# Shaping a minibinder against a DUF4258 protein

The target was a DUF4258 domain-containing protein from the Parcubacteria group, possibly a single domain of it.

Target sequence: MQFKFPKNDAKYYWTNHVGRKMMFYGLSADRIKRVMRSPTRSEKGVAEGTIAVMQPVRLTSFAQGKPAWKEEIWVMYQAPSKRGKGRKIIITAWRYPGISPVRDEIPIPADILEELKREGIINNLG

The starting binder was an 85-residue helical miniprotein: NEAERYLLRAYGNDPELDEIIARSPAEARRIYEEARSTFEEALRLARQGDPGNDQEIFELILRIDDLYDELEALLEEIEAAEEQQ

Structure prediction before any mutation:
Amino acid sequence: MQFKFPKNDAKYYWTNHVGRKMMFYGLSADRIKRVMRSPTRSEKGVAEGTIAVMQPVRLTSFAQGKPAWKEEIWVMYQAPSKRGKGRKIIITAWRYPGISPVRDEIPIPADILEELKREGIINNLG
Amino acid sequence: NEAERYLLRAYGNDPELDEIIARSPAEARRIYEEARSTFEEALRLARQGDPGNDQEIFELILRIDDLYDELEALLEEIEAAEEQQ
């Protein structure tokens, strides 16, 4: 299976962690970018300065303006600081089965959270 | 209304994608144009405010998503072909 690690550019920096998740979950760079461009939900990430966004993989129904789905794609990235250049740092991504509840915490898998801590990514972000 | 709000949020302006498509081959541009046209039709129906349109709007949404999937697959194919040159 040919996975191509996305190239960093002026708009996006792709961490090694997200690259591994893209391979594991079967997520392309273009799909991740689409989630970030047109999110259905946007929440605070797990570290200061981070944003977590979501799109359904595909709707299963749409009634009275209320969409439903059975799987979500989540992306967490660091927004530029006040002194930043507008480059998003793409920290991680995952798939969530079902419709995640709307609450204070995003549905980040515990293993991803542990990996980010162990690799120093979250600690370096705040 | 809720339908219009969803469509604008999900498929509204996308300047980054516009820029990418402007530099892409005609086939990619055609797929993108079809997606935008499908979005405009869904939006037209949503603006009527008639719940009887929900099934038709849903089918258009699925088509928009299919077109975006097709577009992204084509863009990936183009990138792969450029690497082999």

The site had a protruding stretch from R58 to P67, including the hydrophobic L59 and F62, and a basic flank carrying K4, K11, R34 and R37. Binder helices 1 and 4 met the protrusion, while acidic side chains faced the flank. All structures and outcomes here were computed, and none was tested by experiment.

## Design 1: Y6F/L62N

Y6F/L62N was predicted to improve binding. In helix 1, F6 kept tyrosine's contacts with target L59 and P67 but left F62. In helix 4, N62 only grazed target R58, where leucine had rested. Binder A3 also gained a backbone hydrogen bond with target G65. Shedding a hydroxyl may have suited the nonpolar surroundings, but neither mutation was tried alone. This became the working design.

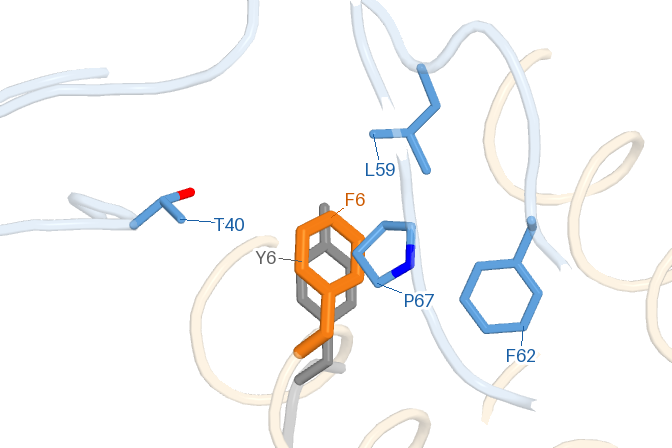
Y6F near target T40, L59, F62 and P67, with the old side chain gray, the new one orange and target residues blue. Throughout, dashed lines are the polar contacts of just the one model drawn; a bond that most other predictions lack is treated as absent in the text.

## Design 2: A3Y/E83Y

With A3Y/E83Y, the predicted effect was negative. Y3 still touched target F62 and G65 but lost alanine's backbone hydrogen bond. Near the binder's C-terminus, Y83 lay against target K7, replacing a salt bridge. Either lost polar interaction could have been responsible.

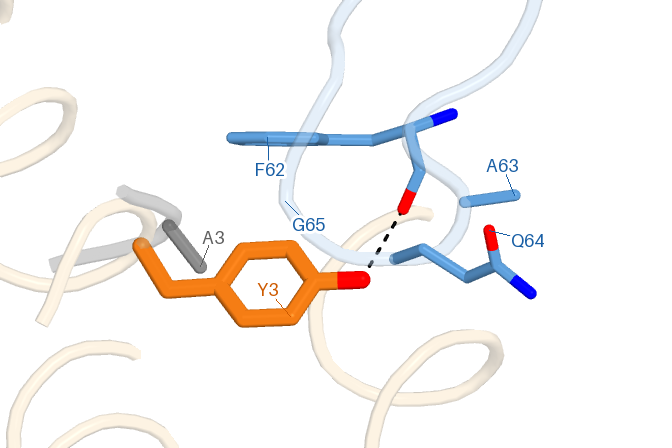
A3Y beside target F62, A63, Q64 and G65.

## Design 3: A3G

A3G alone was expected to enhance affinity. Glycine gave up contact with target F62 but kept the backbone hydrogen bond with G65, while binder E2 reached target P67 and binder F6 reached T40. Removing the methyl group perhaps let helix 1 settle differently against the protrusion. G3 joined the working design.

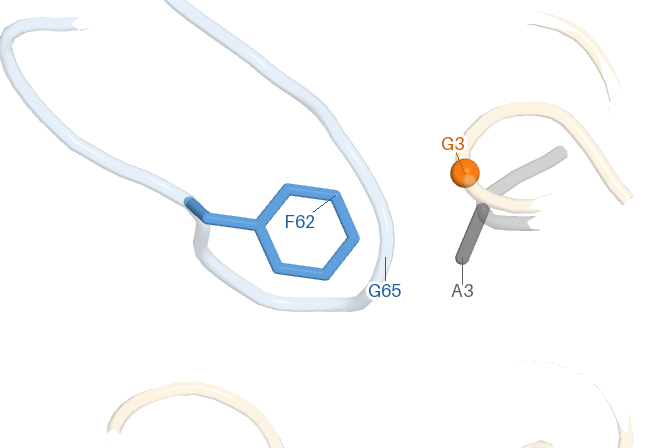
A3G beside target F62 and G65.

## Design 4: D65T

D65T left predicted binding essentially unchanged. In helix 4, aspartate had only brushed target R58, and threonine sat more firmly against it. The added contact may have offset the lost negative charge. The working design kept D65.

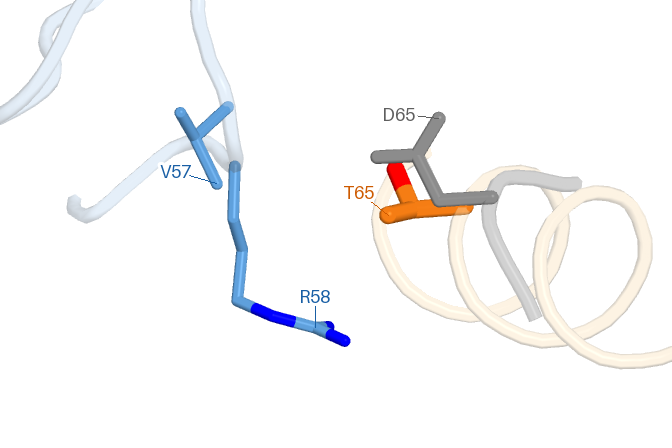
D65T near target V57 and R58.

## Design 5: F6R/E16S

F6R/E16S was expected to be a much weaker binder. F6 had nestled among target T40, P56, L59 and P67, while E16, in helix 2, had hydrogen-bonded to target Y12 and leaned on R37. The variant could not be placed reliably, so its contacts were unknown. Arginine plausibly suited that largely nonpolar patch poorly, and serine may have been too short to replace glutamate.

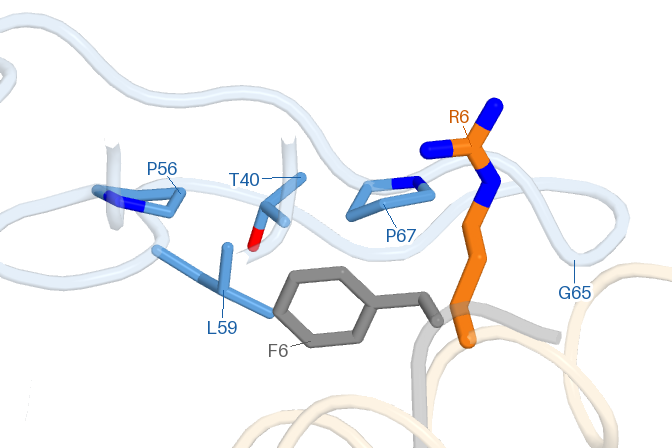
F6R with target T40, P56, L59, G65 and P67.

## Design 6: E16A/L75I

E16A/L75I was predicted to impair binding severely. Alanine lost the hydrogen bond to target Y12 and scarcely reached R37. In helix 4, isoleucine lost leucine's faint contact with target D30. Binder E83 also parted from target K4. The missing glutamate at 16 seemed the likelier cause, though it was not isolated.

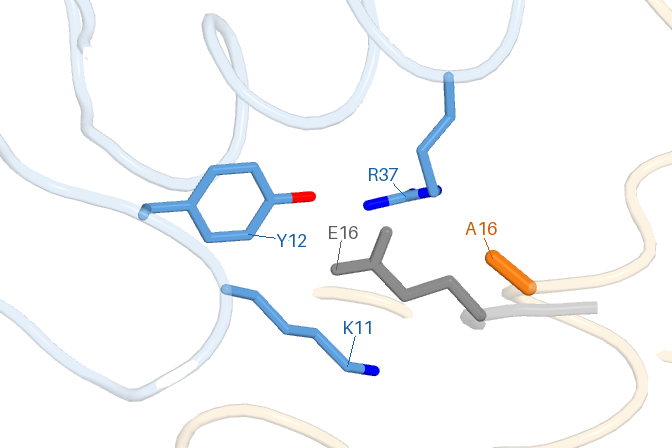
E16A near target K11, Y12 and R37.

## Design 7: E19W/D66Q

The predicted effect of E19W/D66Q was strongly negative. E19, in helix 2, had formed a salt bridge with target K11, and D66, in helix 4, with target R58. Tryptophan found no lasting contact, and glutamine only skimmed R58. Binder E16 took over pairing with K11, apparently without making up for the missing acids.

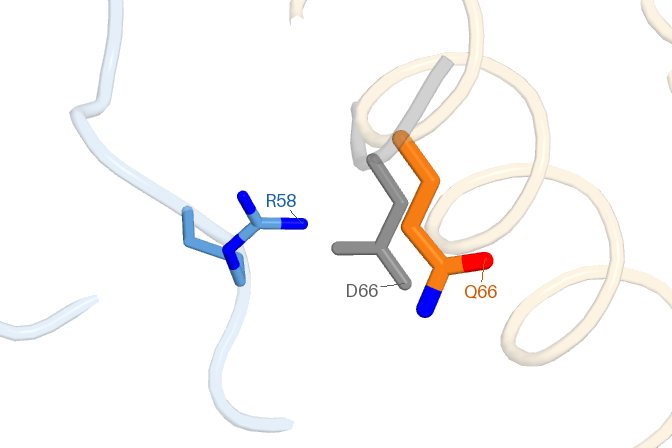
D66Q beside target R58.

## Design 8: G3S

G3S was expected to bind about as well as the working design. Serine hydrogen-bonded to the backbone of target G65 and touched F62, but binder E2 lost target K66 and P67, and F6 lost T40. These gains and losses may have cancelled. G3 stayed.

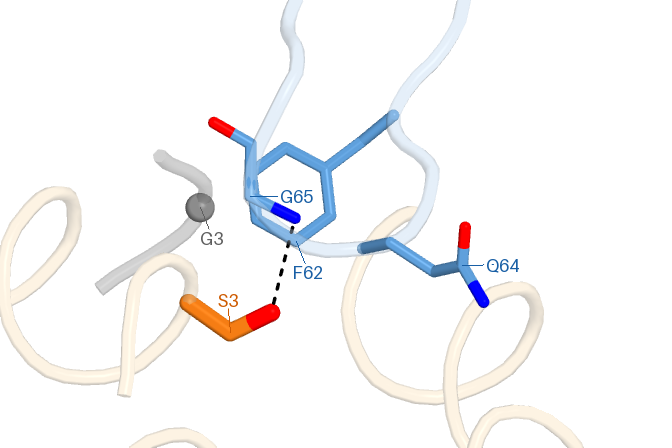
G3S near target F62, Q64 and G65.

## Design 9: D54I

D54I was expected to reduce affinity sharply. In helix 4, aspartate had rested against target F62 and A63 and hydrogen-bonded to the backbone of Q64. No trustworthy complex emerged for the variant. Isoleucine's side chain cannot form hydrogen bonds, which suggested that this position needed polarity despite its hydrophobic neighbours.

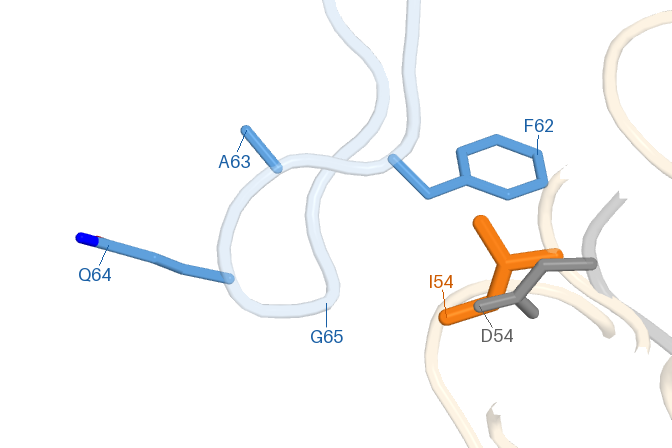
D54I with target F62, A63, Q64 and G65.

## Design 10: E16Q/Y68E

E16Q/Y68E was predicted to impair binding greatly. E16 had engaged target Y12 and R37, and Y68, in helix 4, had lain against target R34. The new binding mode was uncertain. Glutamine kept glutamate's length without its charge, hinting that charge mattered at 16, although losing the tyrosine ring could also have explained the result.

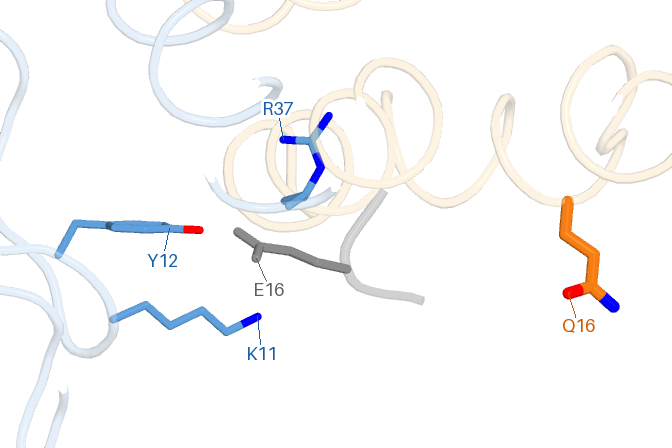
E16Q, laid onto the earlier design's pose, near target K11, Y12 and R37.

## Design 11: G3E/N62F

G3E/N62F was expected to be a far weaker binder. Yet E3 hydrogen-bonded to the backbone of target Q64 and G65, and the phenylalanine at binder position 62 engaged target R58 more closely than asparagine had. Binder E2 and F6 lost the same contacts as with G3S, which had been neutral, so the contacts did not explain the drop.

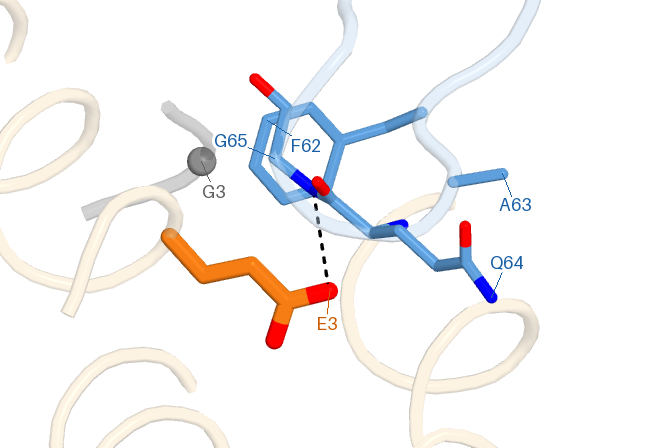
G3E beside target F62, A63, Q64 and G65.

## Design 12: E34R

For E34R, the predicted effect was large and negative. This glutamate in binder helix 3 had made no consistent target contact, and the variant's placement was unreliable. Reversing the charge may have weakened attraction to the basic site or disturbed the binder's fold, but the contacts offered no answer.

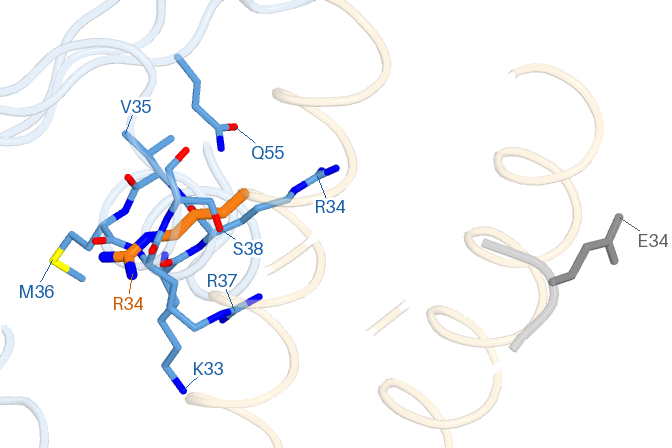
Binder E34R, laid onto the earlier design's pose, with target K33 through S38 and Q55.

## Design 13: R9F/I57E

R9F/I57E was expected to reduce affinity drastically. R9, in helix 1, had lightly touched target S38, P39 and T40, while I57, in helix 4, had pressed against target F62. The variant had no dependable docked structure. Putting a charge against that aromatic ring was a plausible cause, though R9F could have contributed.

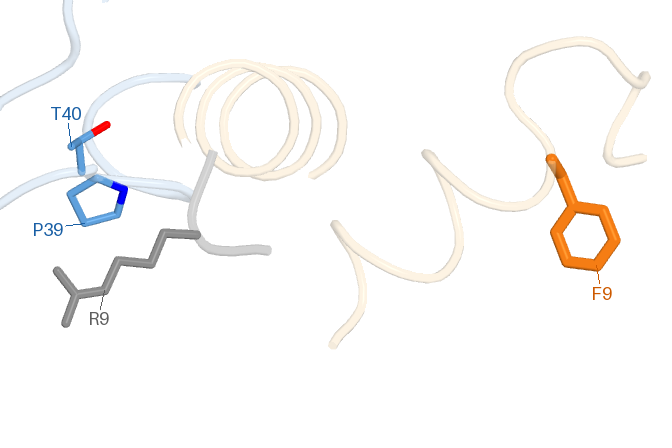
R9F, laid onto the earlier design's pose, near target P39 and T40.

## Design 14: L17K/E83D

L17K/E83D was predicted to impair binding heavily. In helix 2, leucine had grazed target R37. Lysine formed a salt bridge with target D30 but brought positive charge close to R37. The shorter D83 kept target K4 and lost K7. Repulsion and reduced reach may together have outweighed the new pairing.

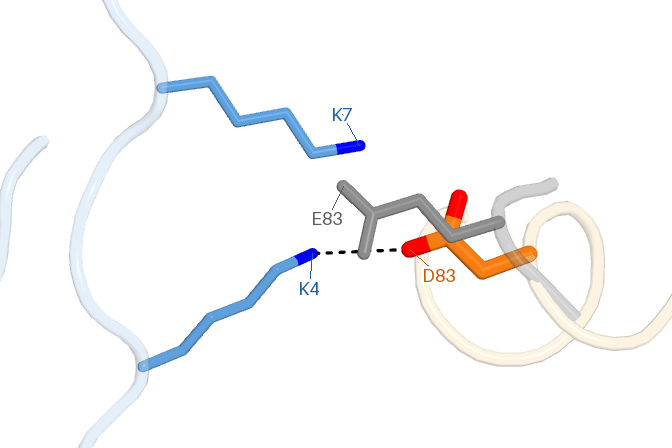
E83D with target K4 and K7.

## Design 15: A10K/N62Q

A10K/N62Q was expected to be a stronger binder. In helix 1, alanine had hardly reached target S38 and Q55. Lysine stretched along target T40 and Q55 and hydrogen-bonded to the backbone of P56 and V57, despite nearby positive charges on R31 and R34. Binder Q62, like asparagine, only brushed target R58 and L59, while binder D54 gained a hydrogen bond to the target's G65 backbone. Lysine's reach seemed the likelier benefit, but that remained an inference. Both mutations entered the working design.

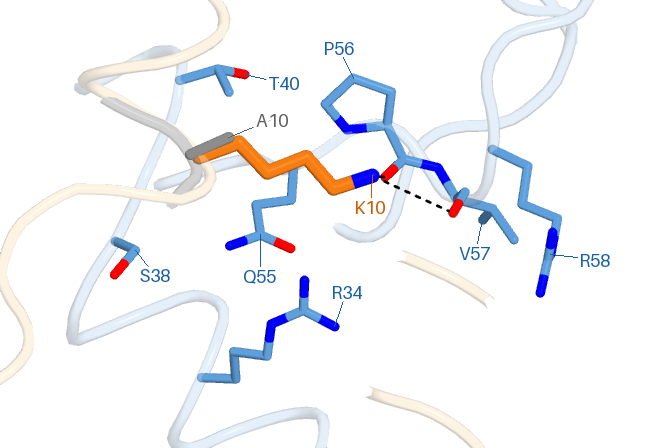
A10K among target R34, S38, T40, Q55, P56, V57 and R58.

## Design 16: D54N/F58Q

D54N/F58Q was expected to reduce affinity. N54 still touched target F62 but lost A63 and the hydrogen bonds to the Q64 and G65 backbone. Binder F58, in helix 4, had covered target L59 through F62, whereas glutamine touched S61 and hydrogen-bonded to the T60 backbone. New salt bridges from binder D69 and E72 to target R31 apparently could not compensate for this looser grip.

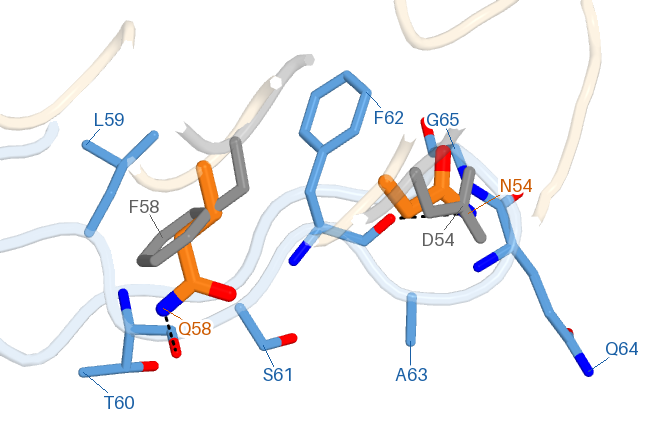
D54N/F58Q along target L59 through G65.

## Design 17: D14E/E83M

With D14E/E83M, the predicted effect was markedly negative. In the loop after helix 1, E14 kept aspartate's salt bridge with target R37 and added a hydrogen bond to S38, but no longer nestled against R37. M83 lost the salt bridge with target K4 and found no stable partner. Either loss might have mattered.

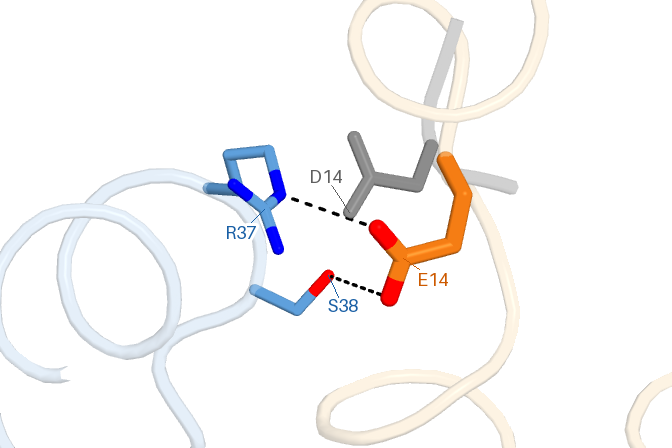
D14E beside target R37 and S38.

## What the target wants from a binder

The best overall was design 15, carrying A3G/Y6F/A10K/L62Q. It had a confidently modelled interface and was expected to be a much stronger binder than the starting design.

Final sequence: NEGERFLLRKYGNDPELDEIIARSPAEARRIYEEARSTFEEALRLARQGDPGNDQEIFELIQRIDDLYDELEALLEEIEAAEEQQ

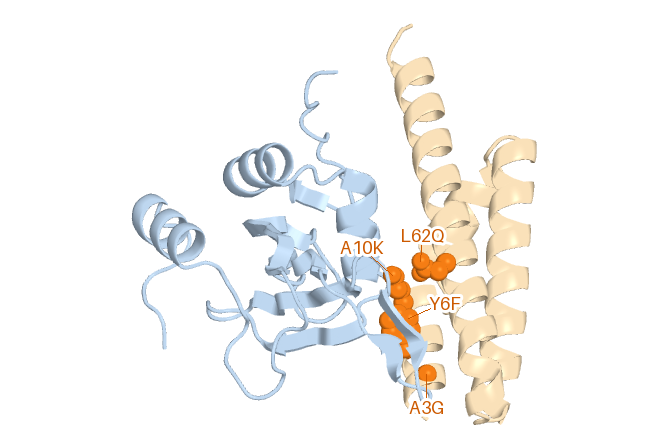
The final complex, with the target pale blue, the binder pale orange and side chains that differ from the start as orange spheres.

The predictions favored a hydrophobic grip on the protrusion, with binder F6, I57, F58 and I61 around target L59, F62 and P67. They also favored hydrogen bonds to the target's backbone, from glycine or serine at binder position 3, lysine at 10 and aspartate at 54. Polar asparagine or glutamine was accommodated at binder position 62.

Around that core, the favored binder kept its acids: D14 and E16 by target R37 and Y12, D66 and D69 at R58, E72 at R34, and E83 at K4. Binder E34 was worth keeping even without direct contact.

The predictions argued against bulk at binder position 3, charged or polar replacements in the hydrophobic core, isoleucine at 54, and changes to the acids at 14, 16, 19, 34, 66 and 83. Among these warnings, only D54I and E34R were tested singly, so the rest were less certain.